# Side-chain replacements in a minibinder for NADH-dependent butanol dehydrogenase A

The target is bacterial NADH-dependent butanol dehydrogenase A.

Target sequence: MKDTAIGAYTDATHGMTLSAISMAYYRHICPYGLAKFKRYAVNVWDVEPLGRSDEEVAGEGLDRMETYMKEIGLVTDIKELGVTVDMLDGIADGSFVMDGGYKKLDHDEIVEILAASMR

Starting binder sequence: MSKKQKKLYKLIEKELKKFEKIVEEGKKDKNVNKSKYNIAVIQYYLAKAIVEKKNLSEEALIHLLKIVAFIPFLMYGEDVDIDKLEKLIN

Structure prediction before any mutation:
Amino acid sequence: MKDTAIGAYTDATHGMTLSAISMAYYRHICPYGLAKFKRYAVNVWDVEPLGRSDEEVAGEGLDRMETYMKEIGLVTDIKELGVTVDMLDGIADGSFVMDGGYKKLDHDEIVEILAASMR
Amino acid sequence: MSKKQKKLYKLIEKELKKFEKIVEEGKKDKNVNKSKYNIAVIQYYLAKAIVEKKNLSEEALIHLLKIVAFIPFLMYGEDVDIDKLEKLIN
């Protein structure tokens, strides 16, 4: 069983695939785990919470995480892994690891996450 | 590589081995809590991708250790003892 199905369409390693979509995934599920993503922002990413909404704090944490990933040279754009727009429906159909978590994702949501990871 | 960088790599690898077992067992466990398993899988592979970059600065390794240390929090809501974590880093 493919974890994300991207590996079925490309030579990308499993770890590269999951890391490349991680930020789009976290941004999508963040509203469904807002309190946890706020504490993650404060304790891991050193975001100051005073005088800000939970949404602002959690979002800043994810922005800092994304900056960190880019600064250390992780692939964050699945086009670099050989993914094209016409593959997204097939990748979403084969994906089961995204079924669950803070929010059960449907097909269209998985396509949105993949499309958001193509930048 | 500095003595602190070596210590940080060892701490990170120790924590990742715990999650490797969770990920591998979850693939086979029909009763796994799916909502928590997906977070563990993504965080585990993200952390592996980061550690494979090699030549990470002390600052980058400190952030990576915090990412890994907060996986149980994201999965279960398990609190992380921040003061203890900071003492391990220093």

Every structure and binding outcome here comes from computation, and none from measurement.

## F73I

Binder F73, in helix 3, rests against target K36 and R39. Is F73I likely to strengthen binding?

No, it probably weakens it. Isoleucine reaches only target R39, and binder F70 loses target Y40. The broad ring may cover the hydrocarbon stems of the two basic residues better.

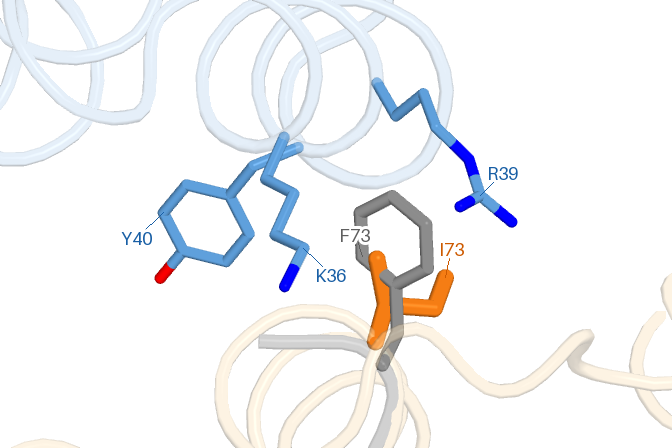
F73I beside target K36, R39 and Y40, with the old side chain gray, the new one orange and target residues blue. These views use one predicted model apiece and draw its polar contacts as dashes; some don't hold up in repeat predictions, and the text doesn't count them.

## S35A

Binder S35, in helix 2, sits against target G101. Is the S35A design predicted to bind less well than the running best, still the starting sequence?

No, about as well. Alanine only grazes target D99, G100 and G101, while binder L74 gains target F37. The hydroxyl appears dispensable, but the replacement is not kept.

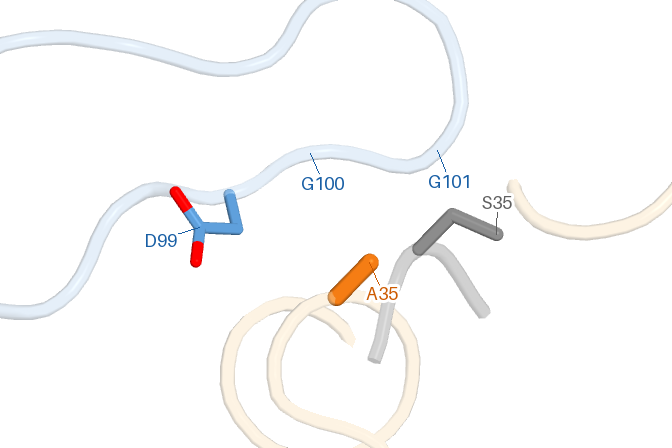
S35A near target D99, G100 and G101.

## F73R

Arginine replaces binder F73, the ring lying against target K36 and R39. Does F73R show enhanced predicted affinity over the running best?

No, diminished. Arginine finds no lasting partner, and binder Q43, I50 and L74 lose packing with target Y26, Y68 and Y40, respectively. The two basic target residues plausibly repel another positive charge.

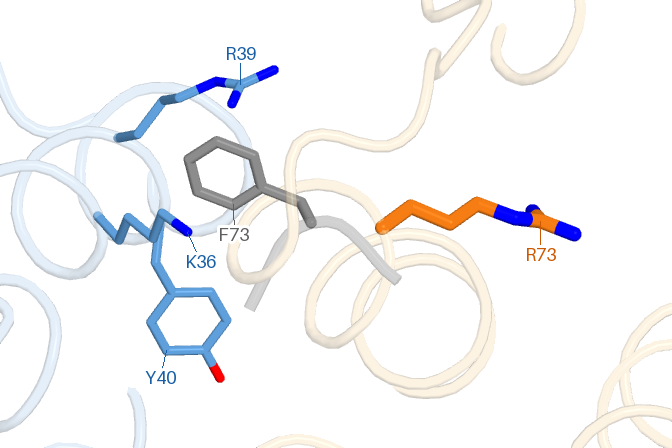
F73R with target K36, R39 and Y40.

## I67M

Binder I67, in helix 3, touches target W45 and Y68. Does I67M improve the modelled affinity?

Yes, it improves, and this design becomes the running best. Methionine holds target W45 but not Y68. Binder K53 moves from target G73 to I72, while binder I42 and Y45 lose target S22 and G15. These contacts do not readily explain the gain.

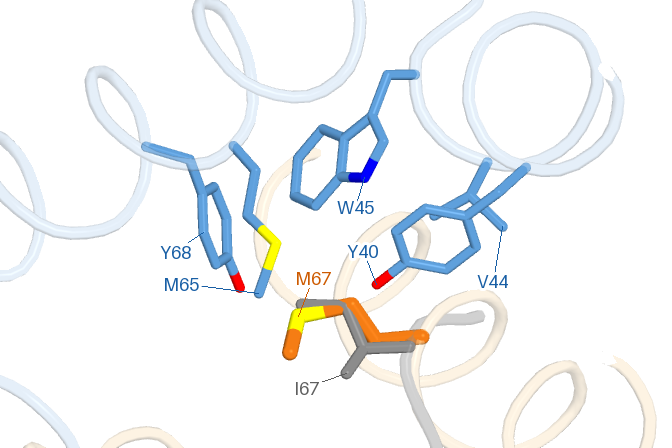
I67M among target Y40, V44, W45, M65 and Y68.

## Y45E

Binder Y45, in helix 2, lies against target H14 and L18. Is the Y45E design expected to keep, gain or lose binding?

It is likely to keep it. Glutamate meets the same two residues, suggesting that the ring is not essential in this pose. The running best retains tyrosine.

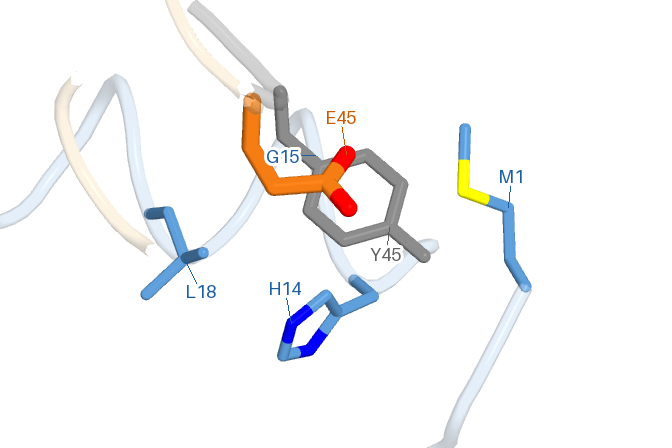
Y45E near target H14, G15 and L18.

## F70H

Binder F70, in helix 3, contacts target Y40, N43 and V44. Is F70H neutral as far as predicted binding goes?

Yes, neutral. Histidine preserves all three contacts, probably because it offers a similarly flat ring. Phenylalanine stays.

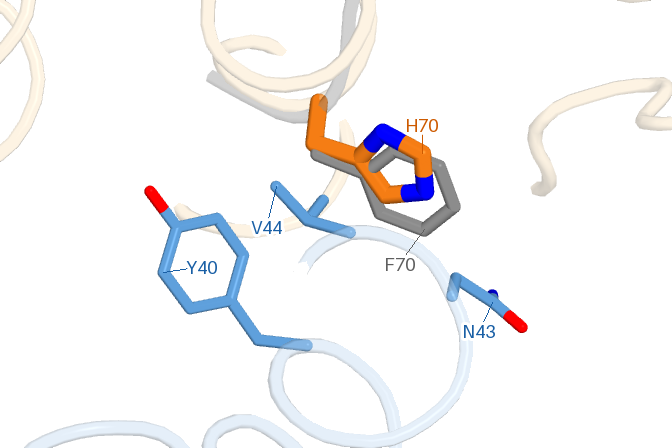
F70H beside target Y40, N43 and V44.

## L74D+V80E

Binder L74, in helix 3, touches target Y40, and its backbone hydrogen-bonds to target Y102. Binder V80, in a loop, has no regular target partner. Is L74D+V80E likely to strengthen binding?

No, it probably weakens it. Aspartate trades leucine's contacts for a salt bridge to target K36, while glutamate stays unengaged. Binder K53, F73 and I82 lose target I72, R39 and N43. The bridge may not repay the lost hydrophobic packing, though neither replacement is tested alone.

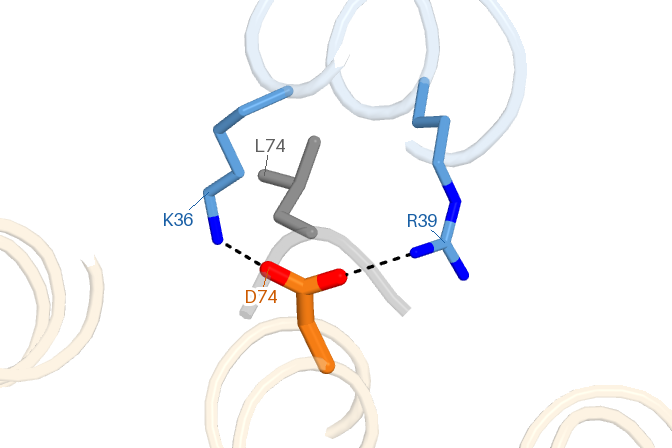
L74D with target K36 and R39, the old binder overlaid on the new pose.

## M75I

Binder M75, in helix 3, only brushes target K36. Is the M75I design predicted to bind less well than the running best?

No, just as well. Isoleucine makes the same glancing contact, so side-chain shape probably matters little in this pose. Methionine remains.

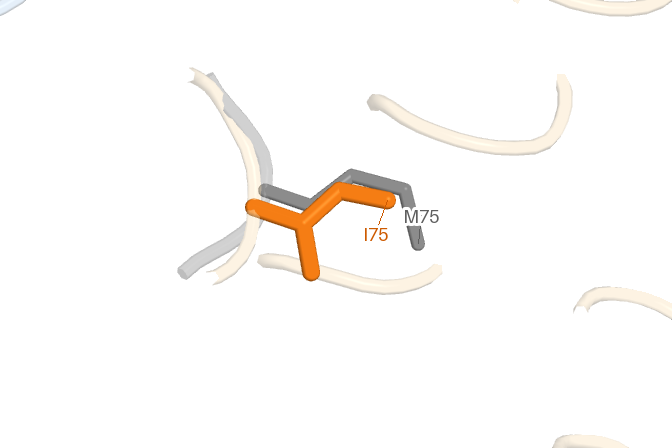
M75I, with no target residue near enough to draw.

## K66S

Binder K66, in helix 3, leans on target V44 and forms a salt bridge with target D46. Does K66S show enhanced computed affinity over the running best?

No, greatly diminished. Serine loses the bridge and scarcely reaches target V44. The pose shifts: binder F73 and L74 gain target Y40 and Y26, while binder I42 and Q43 release target Y25 and Y26. Lysine's length and charge seem to help anchor the helix.

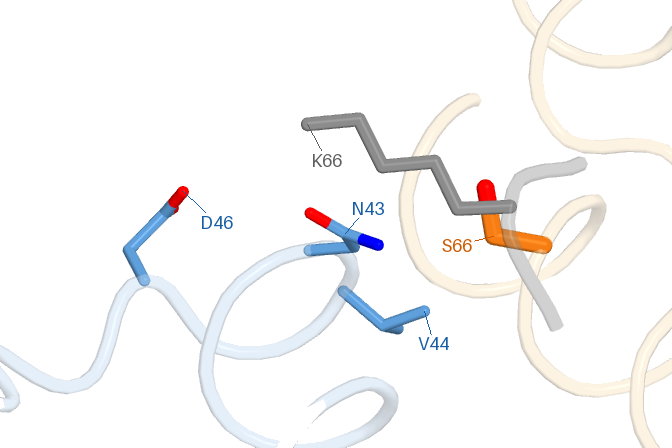
K66S near target N43, V44 and D46.

## L64G

Binder L64, in helix 3, makes only faint contact with target Y68. Does L64G improve the modelled affinity?

Yes, by a large margin, and L64G joins I67M in the running best. The glycine backbone hydrogen-bonds to target Y68, and the binder repositions. Binder I42, Y45 and A49 gain target L18, G15 and I72, while binder I42 and Q43 leave target Y25 and Y26. Glycine usually destabilizes helices, but here removing the side chain may let the target's tyrosine approach the backbone.

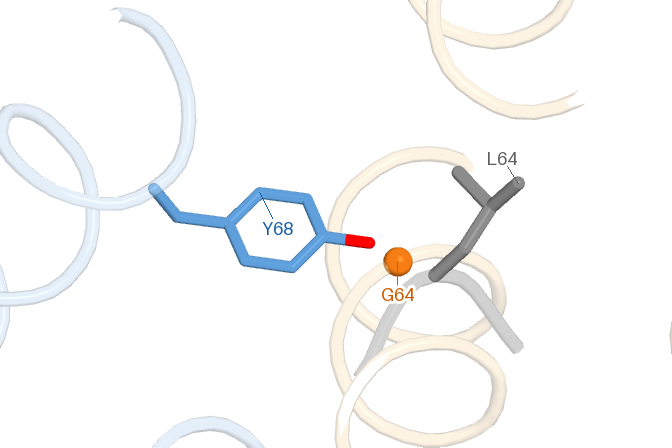
L64G beside target Y68.

## Y37L

Binder Y37, in helix 2, just skims target H14. Is the Y37L design expected to keep, gain or lose binding?

It is likely to keep it. Leucine makes no persistent contact, but there is apparently little to lose at this peripheral position. The running best is unchanged.

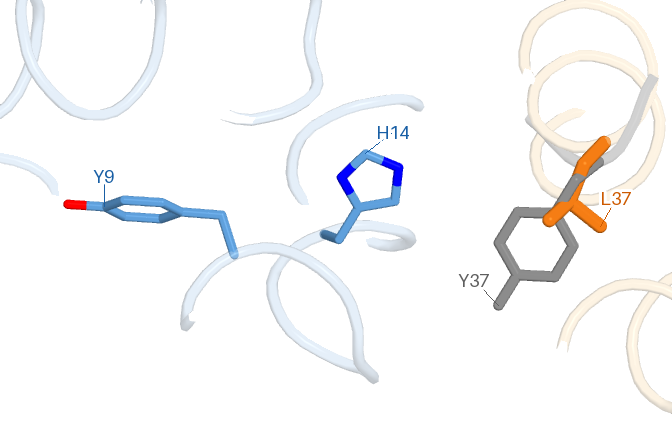
Y37L near target Y9 and H14.

## M67I+Y76L

In helix 3, binder M67 now touches target W45, M65 and Y68, while binder Y76 grazes the target loop from D99 to Y102. Is M67I+Y76L neutral for predicted binding?

No, it is beneficial, and both replacements carry forward. Isoleucine holds target W45 and Y68, and leucine settles against target M98 and G100. Binder K34 and L46 gain target V97 and L74, and binder S35 hydrogen-bonds to the target D99 backbone. Binder H63 and K66 lose hydrogen bonds to target D46 and N43. Leucine may fit the loop more snugly, but neither replacement can be credited alone.

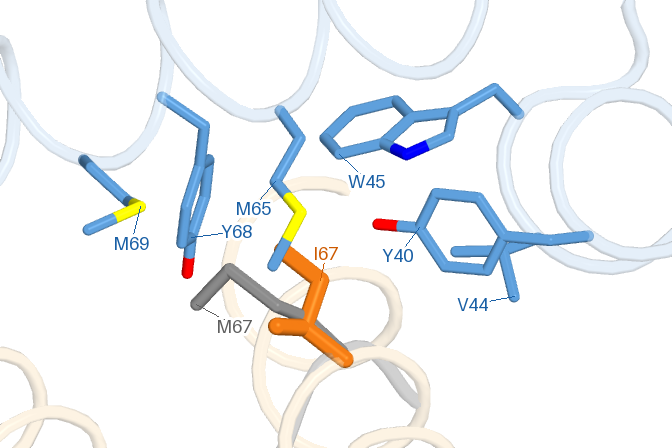
M67I among target Y40, V44, W45, M65, Y68 and M69.

## I42E

Binder I42, in helix 2, presses against target L18. Is I42E likely to strengthen binding?

No, it probably weakens it greatly. Glutamate still touches target L18 and adds a hydrogen bond to target H14. However, binder K34 loses target V97, and binder Y45 loses target S19 and a hydrogen bond to the target A12 backbone. Partly burying a charge beside leucine likely costs more than the new bond returns.

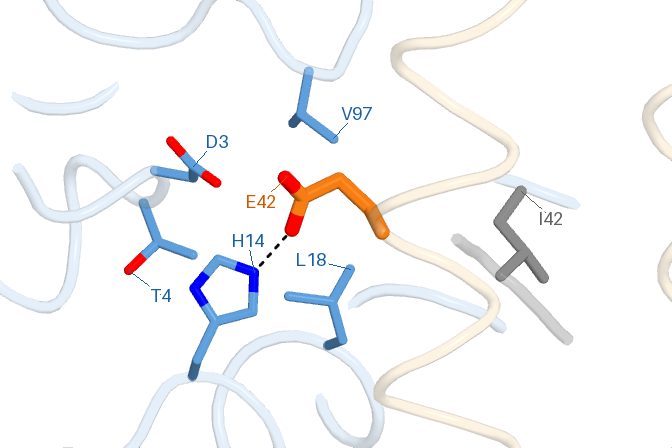
I42E near target H14, L18 and V97, the old binder overlaid on the new pose.

## K53T+I67K

Binder K53, in a loop, lies along target I72, and binder I67 meets target W45 and Y68. Is the K53T+I67K design predicted to bind less well than the running best?

Yes, far less well. Threonine hardly reaches target I72 and L74. The new lysine contacts target V44 and W45, and its backbone hydrogen-bonds to target Y40, but it misses target Y68. Binder K34, L46 and I50 also lose packing, while binder N38 and L56 gain some. A charge in a hydrophobic patch could be responsible, as could the shorter loop residue.

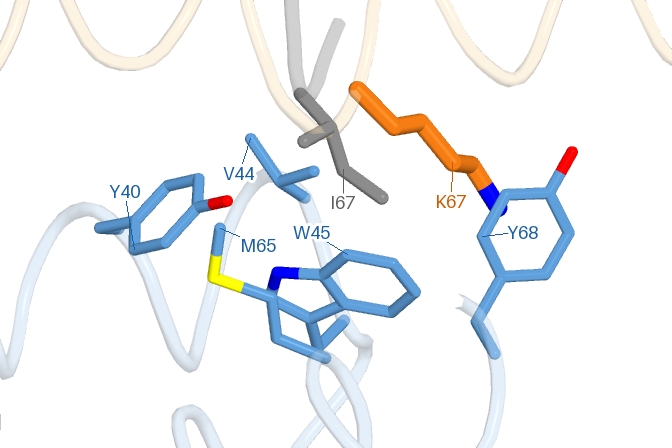
I67K among target Y40, V44, W45, M65 and Y68.

## K34R

Binder K34, in helix 2, touches target V97. Does K34R show enhanced predicted affinity over the running best?

No, comparable. Arginine only brushes target V97, and binder L46 loses target L74, suggesting that neither contact is decisive. Lysine stays.

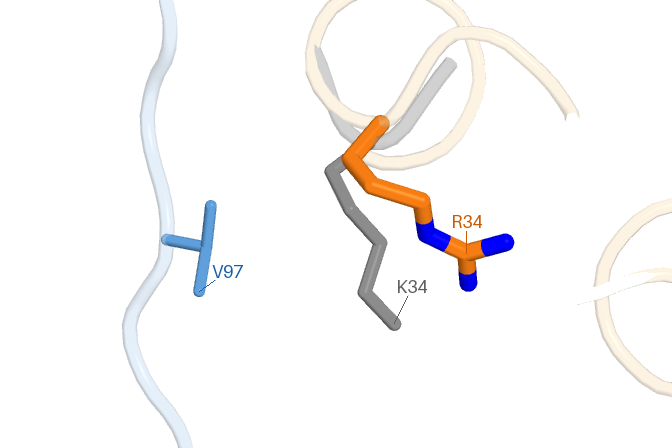
K34R beside target V97.

## I67A

Alanine replaces binder I67, which sits against target W45 and Y68. Does I67A improve the modelled affinity?

No, it holds steady, and isoleucine is retained. Alanine lightly touches target Y40, V44 and W45. Binder L46, I50 and H63 lose some packing, and binder E59 nears the like-charged target D46. New hydrogen bonds, from binder K53 to the target E71 backbone and from binder H63 to target D46, may compensate.

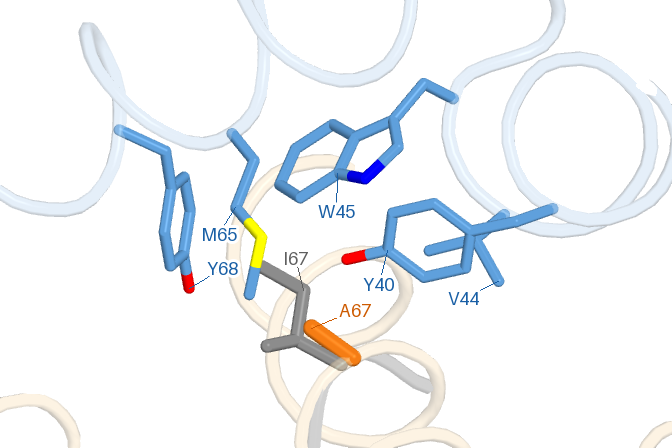
I67A among target Y40, V44, W45, M65 and Y68.

## L64G+Y76L and what the target wants

The best design overall comes from the M67I+Y76L step. With position 67 back at isoleucine, it differs from the start only by L64G+Y76L. It is predicted to bind far better than the start, with a confidently modelled interface.

Its sequence: MSKKQKKLYKLIEKELKKFEKIVEEGKKDKNVNKSKYNIAVIQYYLAKAIVEKKNLSEEALIHGLKIVAFIPFLMLGEDVDIDKLEKLIN

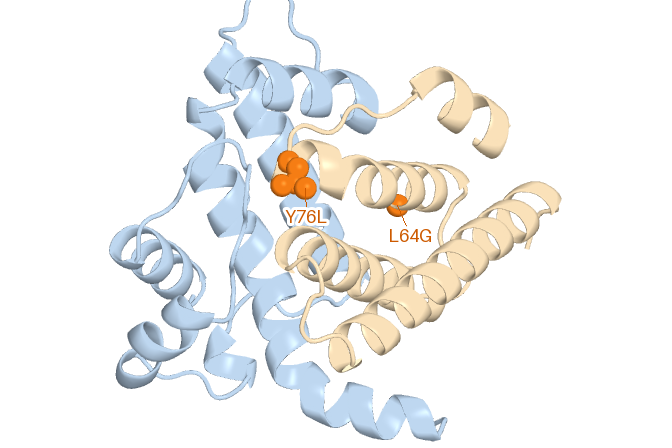
The final complex, with the target pale blue, the binder pale orange and side chains that differ from the start as orange spheres.

The predictions favor a largely hydrophobic interface, with binder helix 2 against target L18 and I72, and helix 3 against target Y40, V44, W45 and Y68. On the binder, they favor nonpolar I42, glycine at 64 beside target Y68, a long lysine at 66, and phenylalanine at 73 across target K36 and R39. Leucines at 74 and 76 also look suitable, though that evidence comes from paired replacements.

Binder position 67 accepts isoleucine, methionine or alanine, depending on the background. Positions 34, 35, 37, 45, 70 and 75 each tolerate the one alternative tried.

The predictions argue against charge at binder positions 42 and 73, isoleucine at 73 and serine at 66, and less certainly against charge at 67 and 74. They favor keeping nonpolar side chains on the target's nonpolar patches, even where a charged one would add a hydrogen bond or salt bridge.